The target, the papain-like cysteine protease AvrRpt2: MLSSNLTPSGTLQALPQCLADTLLDPQLSEVDPRSEAAPQAAARLNFSVQPQTQSNWCWAALSASVGNYYGTGSWTQCAVANAELGRNSCCSQPGPCNVYGYLDSALRTTRCYGGMREDRMQMPAIDNQLGMGRPVGLRCAWYGGGAHFLTIYGSDGGYLLVADSIYGYSTRALNSFPASYNGGGYWTHTYFTRKN

The starting binder, an 84-residue helical minibinder: NAEIEEMYRDFILIREIIREKLKEGDPEFLENVLNSVLMRMKYVKKKIEKSKGDEELQKILKEYLKELEELKKEVEKAMEEAQQ

The two are predicted to dock like this:
């Protein structure tokens, strides 16, 4: 229901694709019903997410992290911001570059864009991408407003291994994700990645 | 200020989608929405306190808070009706 409602009307397609929410209550991210008992993920990529260094740079952090995972460059968030904004000062003066951005465009910049879908994914499709060594990006639009980009870098049974450039790594049940993640939200977009 | 304005615009658009689904009376959905709205209200209230002296930001934040409070009431009403 939510994925079809967010997609057919075109309403959320007009929204900016990336907003970091730096003030989400981290207590919600501590709820992981399987974190201690879960076996090793059946598909767990050697993926590391860069911690965000500017409040709006989830698009930059994730695209740089995916680019470094695939080896398309030695990416930093400020380098991605320079490329996306047509500037050369984001590494020495990041403040004026701390703006909203789009993950699909940022992934093109780091040569990792594999497509975008205005819908969530189900576990078989996620497992297929992970089996090809491909992290999956997503946009979570919070129920209370704003949005955030996240990366799926593994799976185990009904669970996802999620990398968040603000809150770190966690294991989340697909059936309640991202509705139960932090402040709760809709999975509005999926970003496929590949080495280009 | 641009960040808050964008959050508010996202909320207004998502709110309309939420309102349509409230009619379904799904308790898990209603609880998740209520939790998210309460957490955003907490964030907005903190921003109001930390932005004293910025009249433009205060106006946006208070409008956002008002709209969050209205959705909270709608969700609570739907929760009561789902219990019948």
């Amino acid at each position: 229901m939510l994925s079809s409602n967010l997609t057919p009307s075109g309403t959320l397609q007009a929204l900016p694709q990336c907003l970091a929410d730096t003030l989400l209550d981290p207590q919600l991210s501590e709820v992981d019903p399987r974190s201690e008992a879960a076996p090793q993920a059946a598909a767990r990529l050697n993926f590391s997410v860069q911690p965000q260094t500017q409040s709006n740079w989830c698009w930059a952090a994730l695209s740089a992290s995916v680019g470094n995972y695939y080896g398309t460059g030695s990416w930093t968030q400020c380098a991605v911001a320079n490329a996306e904004l047509g500037r050369n000062s984001c590494c020495s003066q990041p403040g004026p570059c701390n703006v909203y951005g789009y993950l699909d465009s940022a992934l093109r910049t780091t040569r990792c864009y594999g497509g975008m879908r205005e819908d969530r994914m189900q576990m078989p499709a996620i497992d297929n991408q992970l089996g090809m060594g491909r992290p999956v990006g997503l946009r979570c639009a919070w129920y209370g407003g704003g949005a955030h980009f996240l990366t799926i870098y593994g799976s185990d049974g009904g669970y996802l291994l999620v990398a968040d450039s603000i809150y770190g790594y966690s294991t989340r049940a697909l059936n309640s994700f991202p509705a139960s993640y932090n402040g709760g939200g809709y999975w509005t977009h999926t970003y496929f990645t590949r080495k280009n | 200020n641009a960040e808050i304005e964008e959050m508010y615009r996202d909320f207004i658009l998502i709110r309309e989608i939420i309102r349509e689904k409230l009619k379904e009376g799904d308790p898990e959905f209603l609880e998740n929405v209520l939790n998210s709205v309460l957490m955003r209200m907490k964030y907005v209230k903190k921003k109001i306190e930390k932005s004293k002296g910025d009249e433009e930001l205060q106006k946006i934040l208070k409008e956002y808070l008002k709209e969050l409070e209205e959705l909270k009431k709608e969700v609570e009403k739907a929760m009561e009706e789902a219990q019948q």

The site centers on the target's Y143, G144, G145 and G146, a stretch with plenty of exposed backbone. Binder helix 1 runs past target Y100, R139 and Y186, while helices 2 and 3 offer hydrogen bonds to that backbone. Nothing here was made or measured; all structures and outcomes are computed. Each design modifies the best so far, the incumbent, and is compared with it.

In our computational screen, E3M/F11K/E24K is predicted to weaken binding sharply. No reliable complex emerges. In helix 1, E3 lay against target Y100, F11 covered target G144, and E24 had no steady partner. Trading a flat ring for a charge over glycine may be costly, though the substitutions can't be separated.

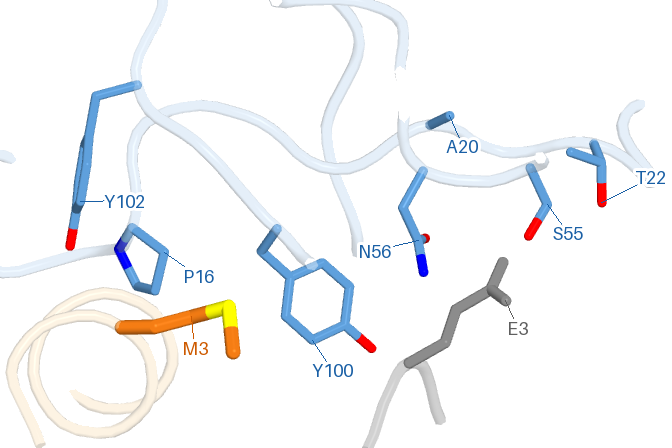
E3M, overlaid on the incumbent's pose near target N56 and Y100, with the old side chain gray, the new one orange and target residues blue. These views use one predicted model apiece and draw its polar contacts as dashes; the text goes by what most predictions agree on, which may be fewer bonds.

I18V/S36V renders the binder much less potent in the model, with no convincing placement. I18 touched target Y143, and S36 in helix 2 hydrogen-bonded to the backbone of target Y143, G144 and G183. Valine shortens the first side chain and strips the hydroxyl from the second, so both changes could hurt.

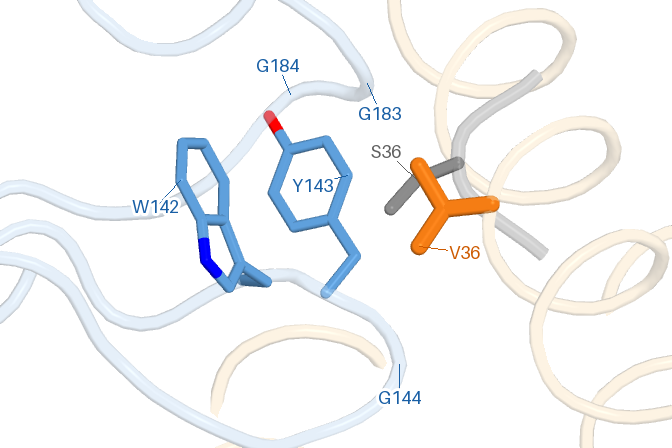
S36V beside target Y143, G144 and G183.

E6M/M39K appears to favor binding in the prediction. M6 leans on target Y100 as the glutamate did, while position 39 gives up target D25 and only grazes target N182. The binder settles a little differently, but the contacts don't explain the gain. This design becomes the incumbent.

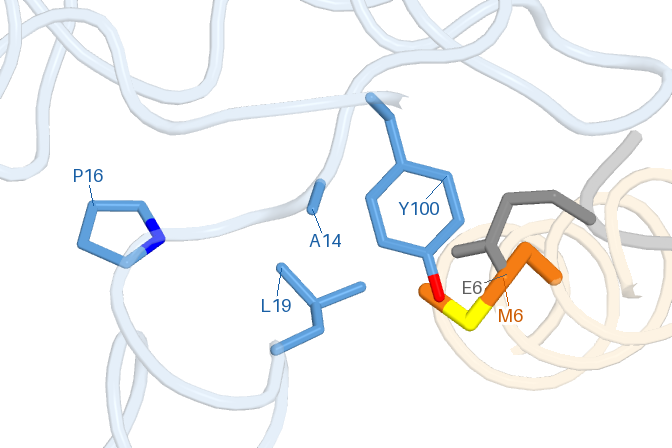
E6M near target P16, L19 and Y100.

E3K/K39L/R40L is predicted to weaken binding greatly. The binder moves, position 3 swaps a hydrogen bond with target N56 for a salt bridge with target D21, and L39 meets target L28. L40 touches target L23 and G144 but lacks arginine's hydrogen bond to the target's G145 backbone. The new contacts apparently fail to repay the lost ones.

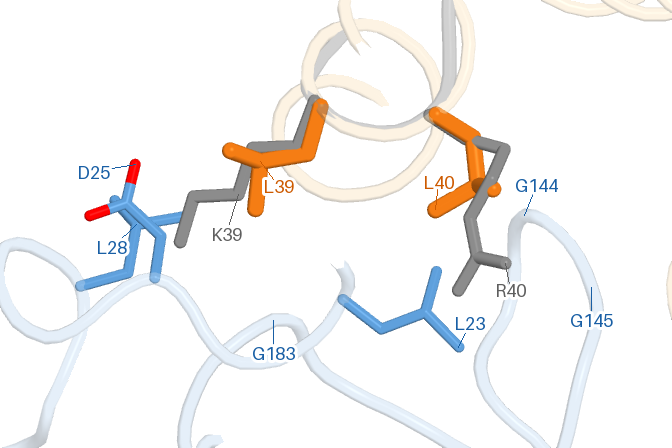
R40L and K39L near target L23, L28, G144 and G145, with the old binder overlaid on the new pose.

M6G/L13M/S36Q/K45E makes the binder more potent, by the model's estimate. Q36 keeps serine's hydrogen bonds to the backbone of target G144 and G183 and adds G184, plausibly because its longer amide reaches farther along the loop. G6 lets go of target Y100, M13 finds target L12, and position 45 stays out of contact.

The binder also repositions, bringing its M7 to target G146 and its N32 to target Y143 and G183. No single substitution can take the credit, and all four pass into the new incumbent.

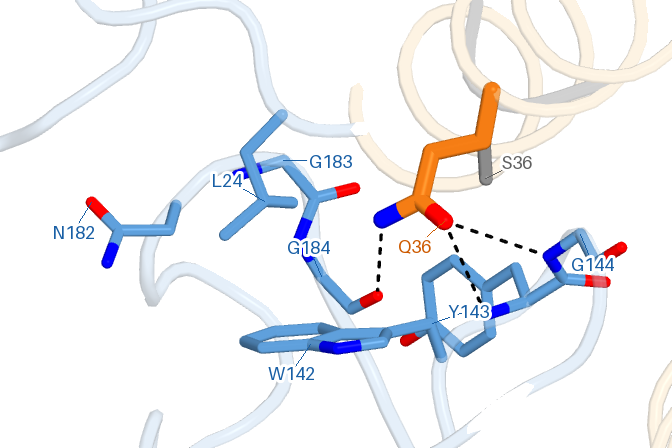
S36Q among target Y143, G144, G183 and G184, with the old binder overlaid on the new pose.

A2S/D10L/R40E appears to disfavor binding strongly, and the model finds no dependable fit. A2 only brushed target Y100, but D10 formed a salt bridge with target R139, and R40 hydrogen-bonded to the backbone of target G144 and G145. Leucine can't pair with a charge, and glutamate can't donate to backbone carbonyls.

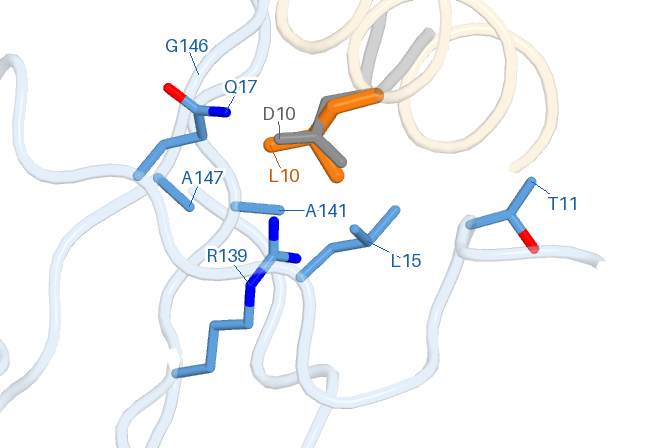
D10L, overlaid on the incumbent's pose near target R139 and G146.

Our screen predicts far weaker binding for E3Q/I14Y/R40E. The binder's placement becomes uncertain. E3 had bonded to target N56, and I14 nestled against target A141 and Y186, where tyrosine may be too bulky. The charge reversal at 40 recurs, so it could also be responsible.

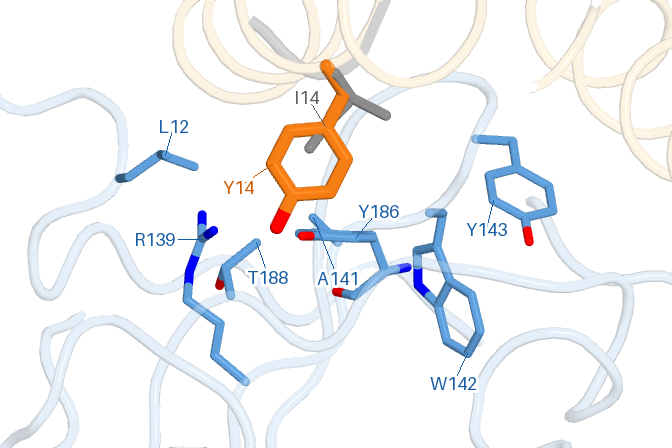
I14Y, overlaid on the incumbent's pose near target A141, Y143 and Y186.

E28Y/K39H leaves the binder less potent in the prediction. In helix 2, Y28 rests on target S180, which glutamate only skimmed. But K39 forms a salt bridge with target D25 in this incumbent, and the shorter, mostly neutral histidine has no steady partner. That lost pairing is a likely cost.

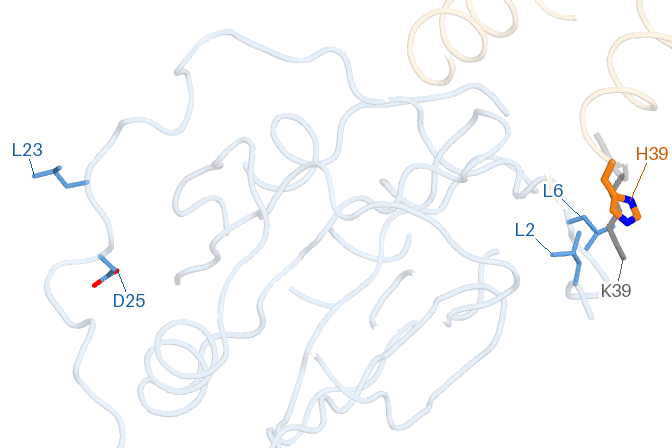
K39H near target L23 and D25.

R9E/I18L/R40L looks strongly unfavorable for predicted binding, yielding no trustworthy complex. R9 was marginal, near target T11 and L15, and I18 lay on target Y143. Leucine reshapes that contact and, at 40, again removes the hydrogen bonds to the target's glycines.

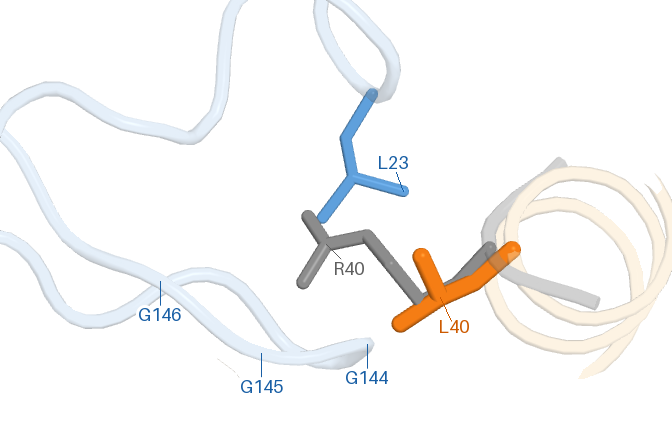
R40L beside target L23, G144 and G145.

N32G/Y43T is predicted to weaken binding. N32 sat against target Y143 and G183, which glycine hardly reaches, while neither residue at 43 holds a steady contact. The lost packing may be the cause, and glycine could also loosen helix 2.

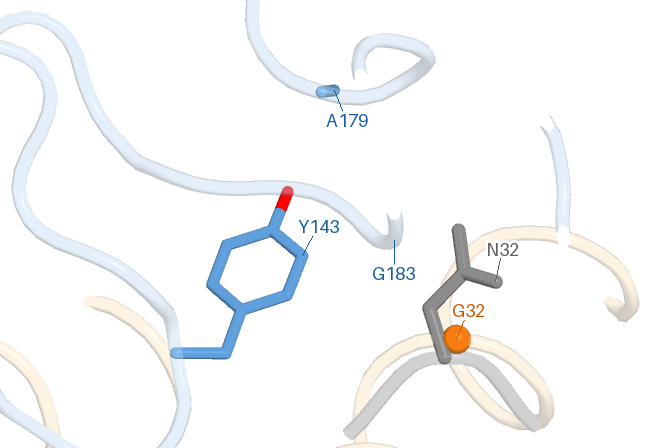
N32G near target Y143, A179 and G183.

E28D/V33I renders the modelled binder far less potent. D28 loses a faint contact with target S180, and I33 still meets target Y143. However, the binder shifts, its N32 leaves that ring, and its Q36 loses the bond to target G144. One extra methyl at 33 may be enough to pry the neighbors away.

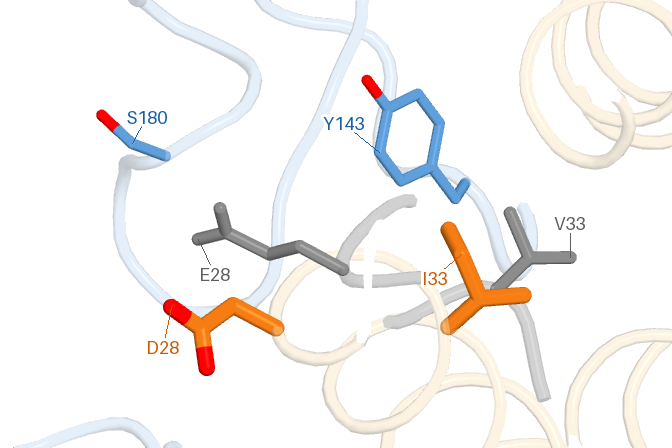
V33I and E28D near target Y143 and S180.

E3D/Q36N/K39L appears to disfavor binding heavily in the model. The shorter D3 and N36 keep their predecessors' target partners, but the binder moves and its N32 slips off target G183. L39 also forfeits the salt bridge with target D25. Keeping the same hydrogen-bond partners seems no guarantee of an equally good fit.

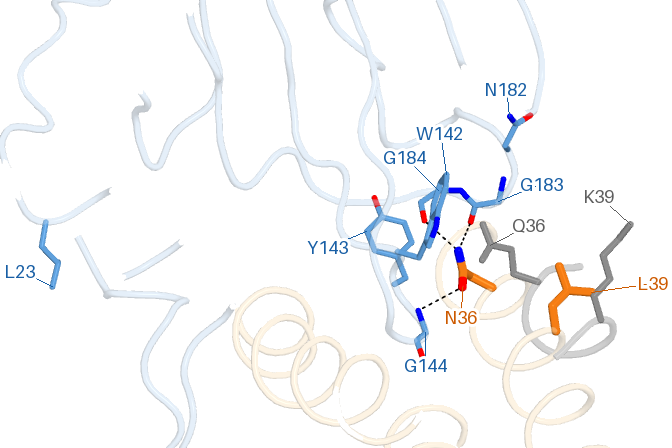
Q36N and K39L near target L23, Y143, G144, G183 and G184.

In the screen, Q36E/Y64W is predicted to weaken binding severely. No credible arrangement is found. Glutamate keeps glutamine's shape but loses its hydrogen-bond donor and brings a charge to the target's backbone. In helix 3, tryptophan removes the hydroxyl with which Y64 bonded to target G144.

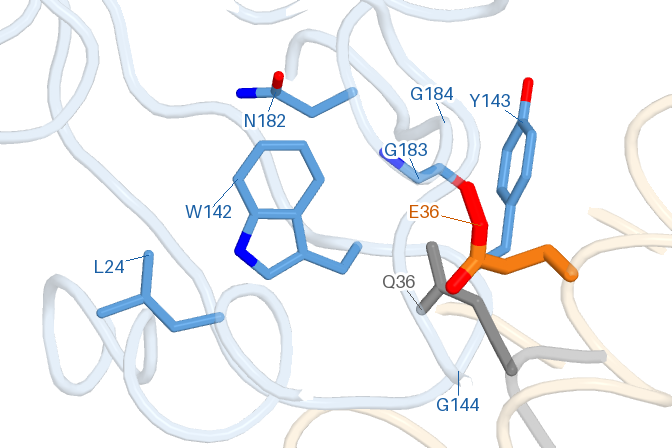
Q36E among target Y143, G144, G183 and G184.

R9H/N32E/Y64N is expected to make the binder much less potent, and the model can't place it securely. R9 had little contact to lose. Position 32, though, puts a charge where asparagine met target Y143 and G183, and N64 is probably too short to reach target G144.

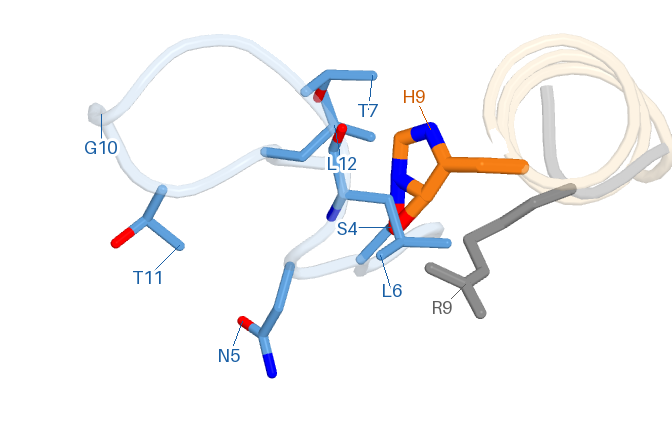
R9H near target N5, T11 and L12.

E3D/K39P/R40E/Y43L comes out as strongly unfavorable for computed binding, with no well-defined complex. D3 shortens the partner of target N56, and Y43 had no steady contact. Proline removes the salt bridge to target D25 and may kink helix 2, right beside the lost backbone bonds of R40.

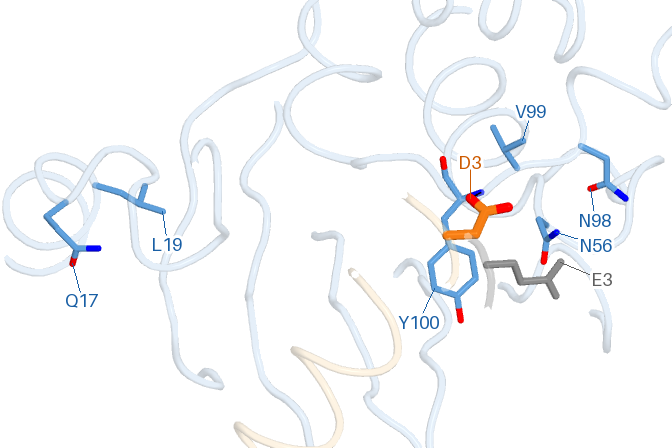
E3D near target N56 and Y100.

E3Q/I14V/K21D is predicted to strengthen binding. Q3 keeps the hydrogen bond to target N56, so a charge seems unnecessary there. The smaller V14 trades target A141 for Y143 while holding Y186, and D21 hydrogen-bonds to target Y186, where lysine had no partner. As the binder adjusts, its I18 also reaches that ring. A snugger fit around the two tyrosines may explain the gain, and all three substitutions are kept.

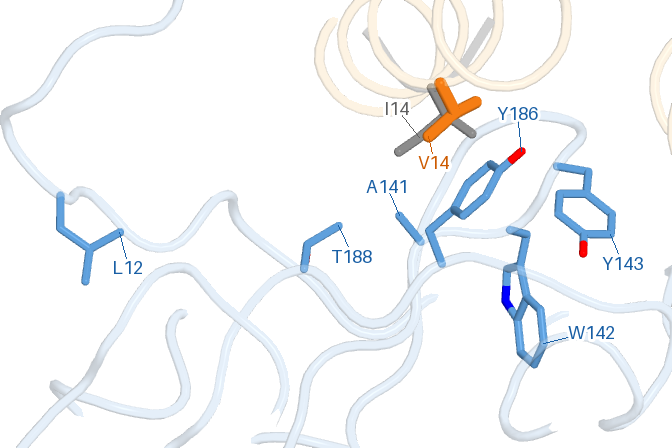
I14V near target A141, Y143 and Y186.

That design is the best overall, predicted to bind far better than the start, with a confidently modelled interface. It carries E3Q, E6G, L13M, I14V, K21D, S36Q, M39K and K45E.

The final binder: NAQIEGMYRDFIMVREIIREDLKEGDPEFLENVLNQVLKRMKYVEKKIEKSKGDEELQKILKEYLKELEELKKEVEKAMEEAQQ

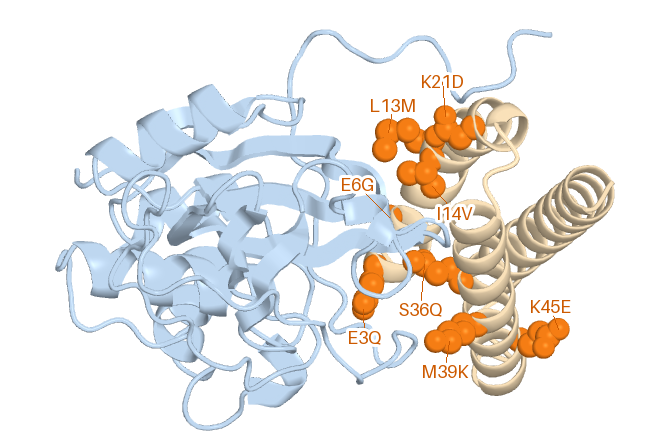
The final complex, with the target pale blue, the binder pale orange and side chains that differ from the start as orange spheres.

What do the predictions favor against AvrRpt2? Since substitutions always came in groups, each preference is an inference. The core is a set of hydrogen-bond donors facing the target's glycine-rich backbone: glutamine at binder position 36, arginine at 40 and tyrosine at 64. Every design that replaced R40 or Y64 fared far worse.

Around target Y143 and Y186, the model favors compact hydrophobic side chains, namely binder V14, I17, I18 and V33, flanked by N32 and a hydrogen-bond acceptor at 21. Binder D10 pairs with target R139, F11 covers target G144, and a polar residue at 3 meets target N56. Lysine is the preferred residue at 39, although its salt bridge is absent from the final model.

The predictions argue against acids at binder positions 32, 36 and 40, extra bulk at 14 and 33, and glycine or proline along the binding face of helix 2. They also discourage trading the polar anchors for hydrophobic side chains.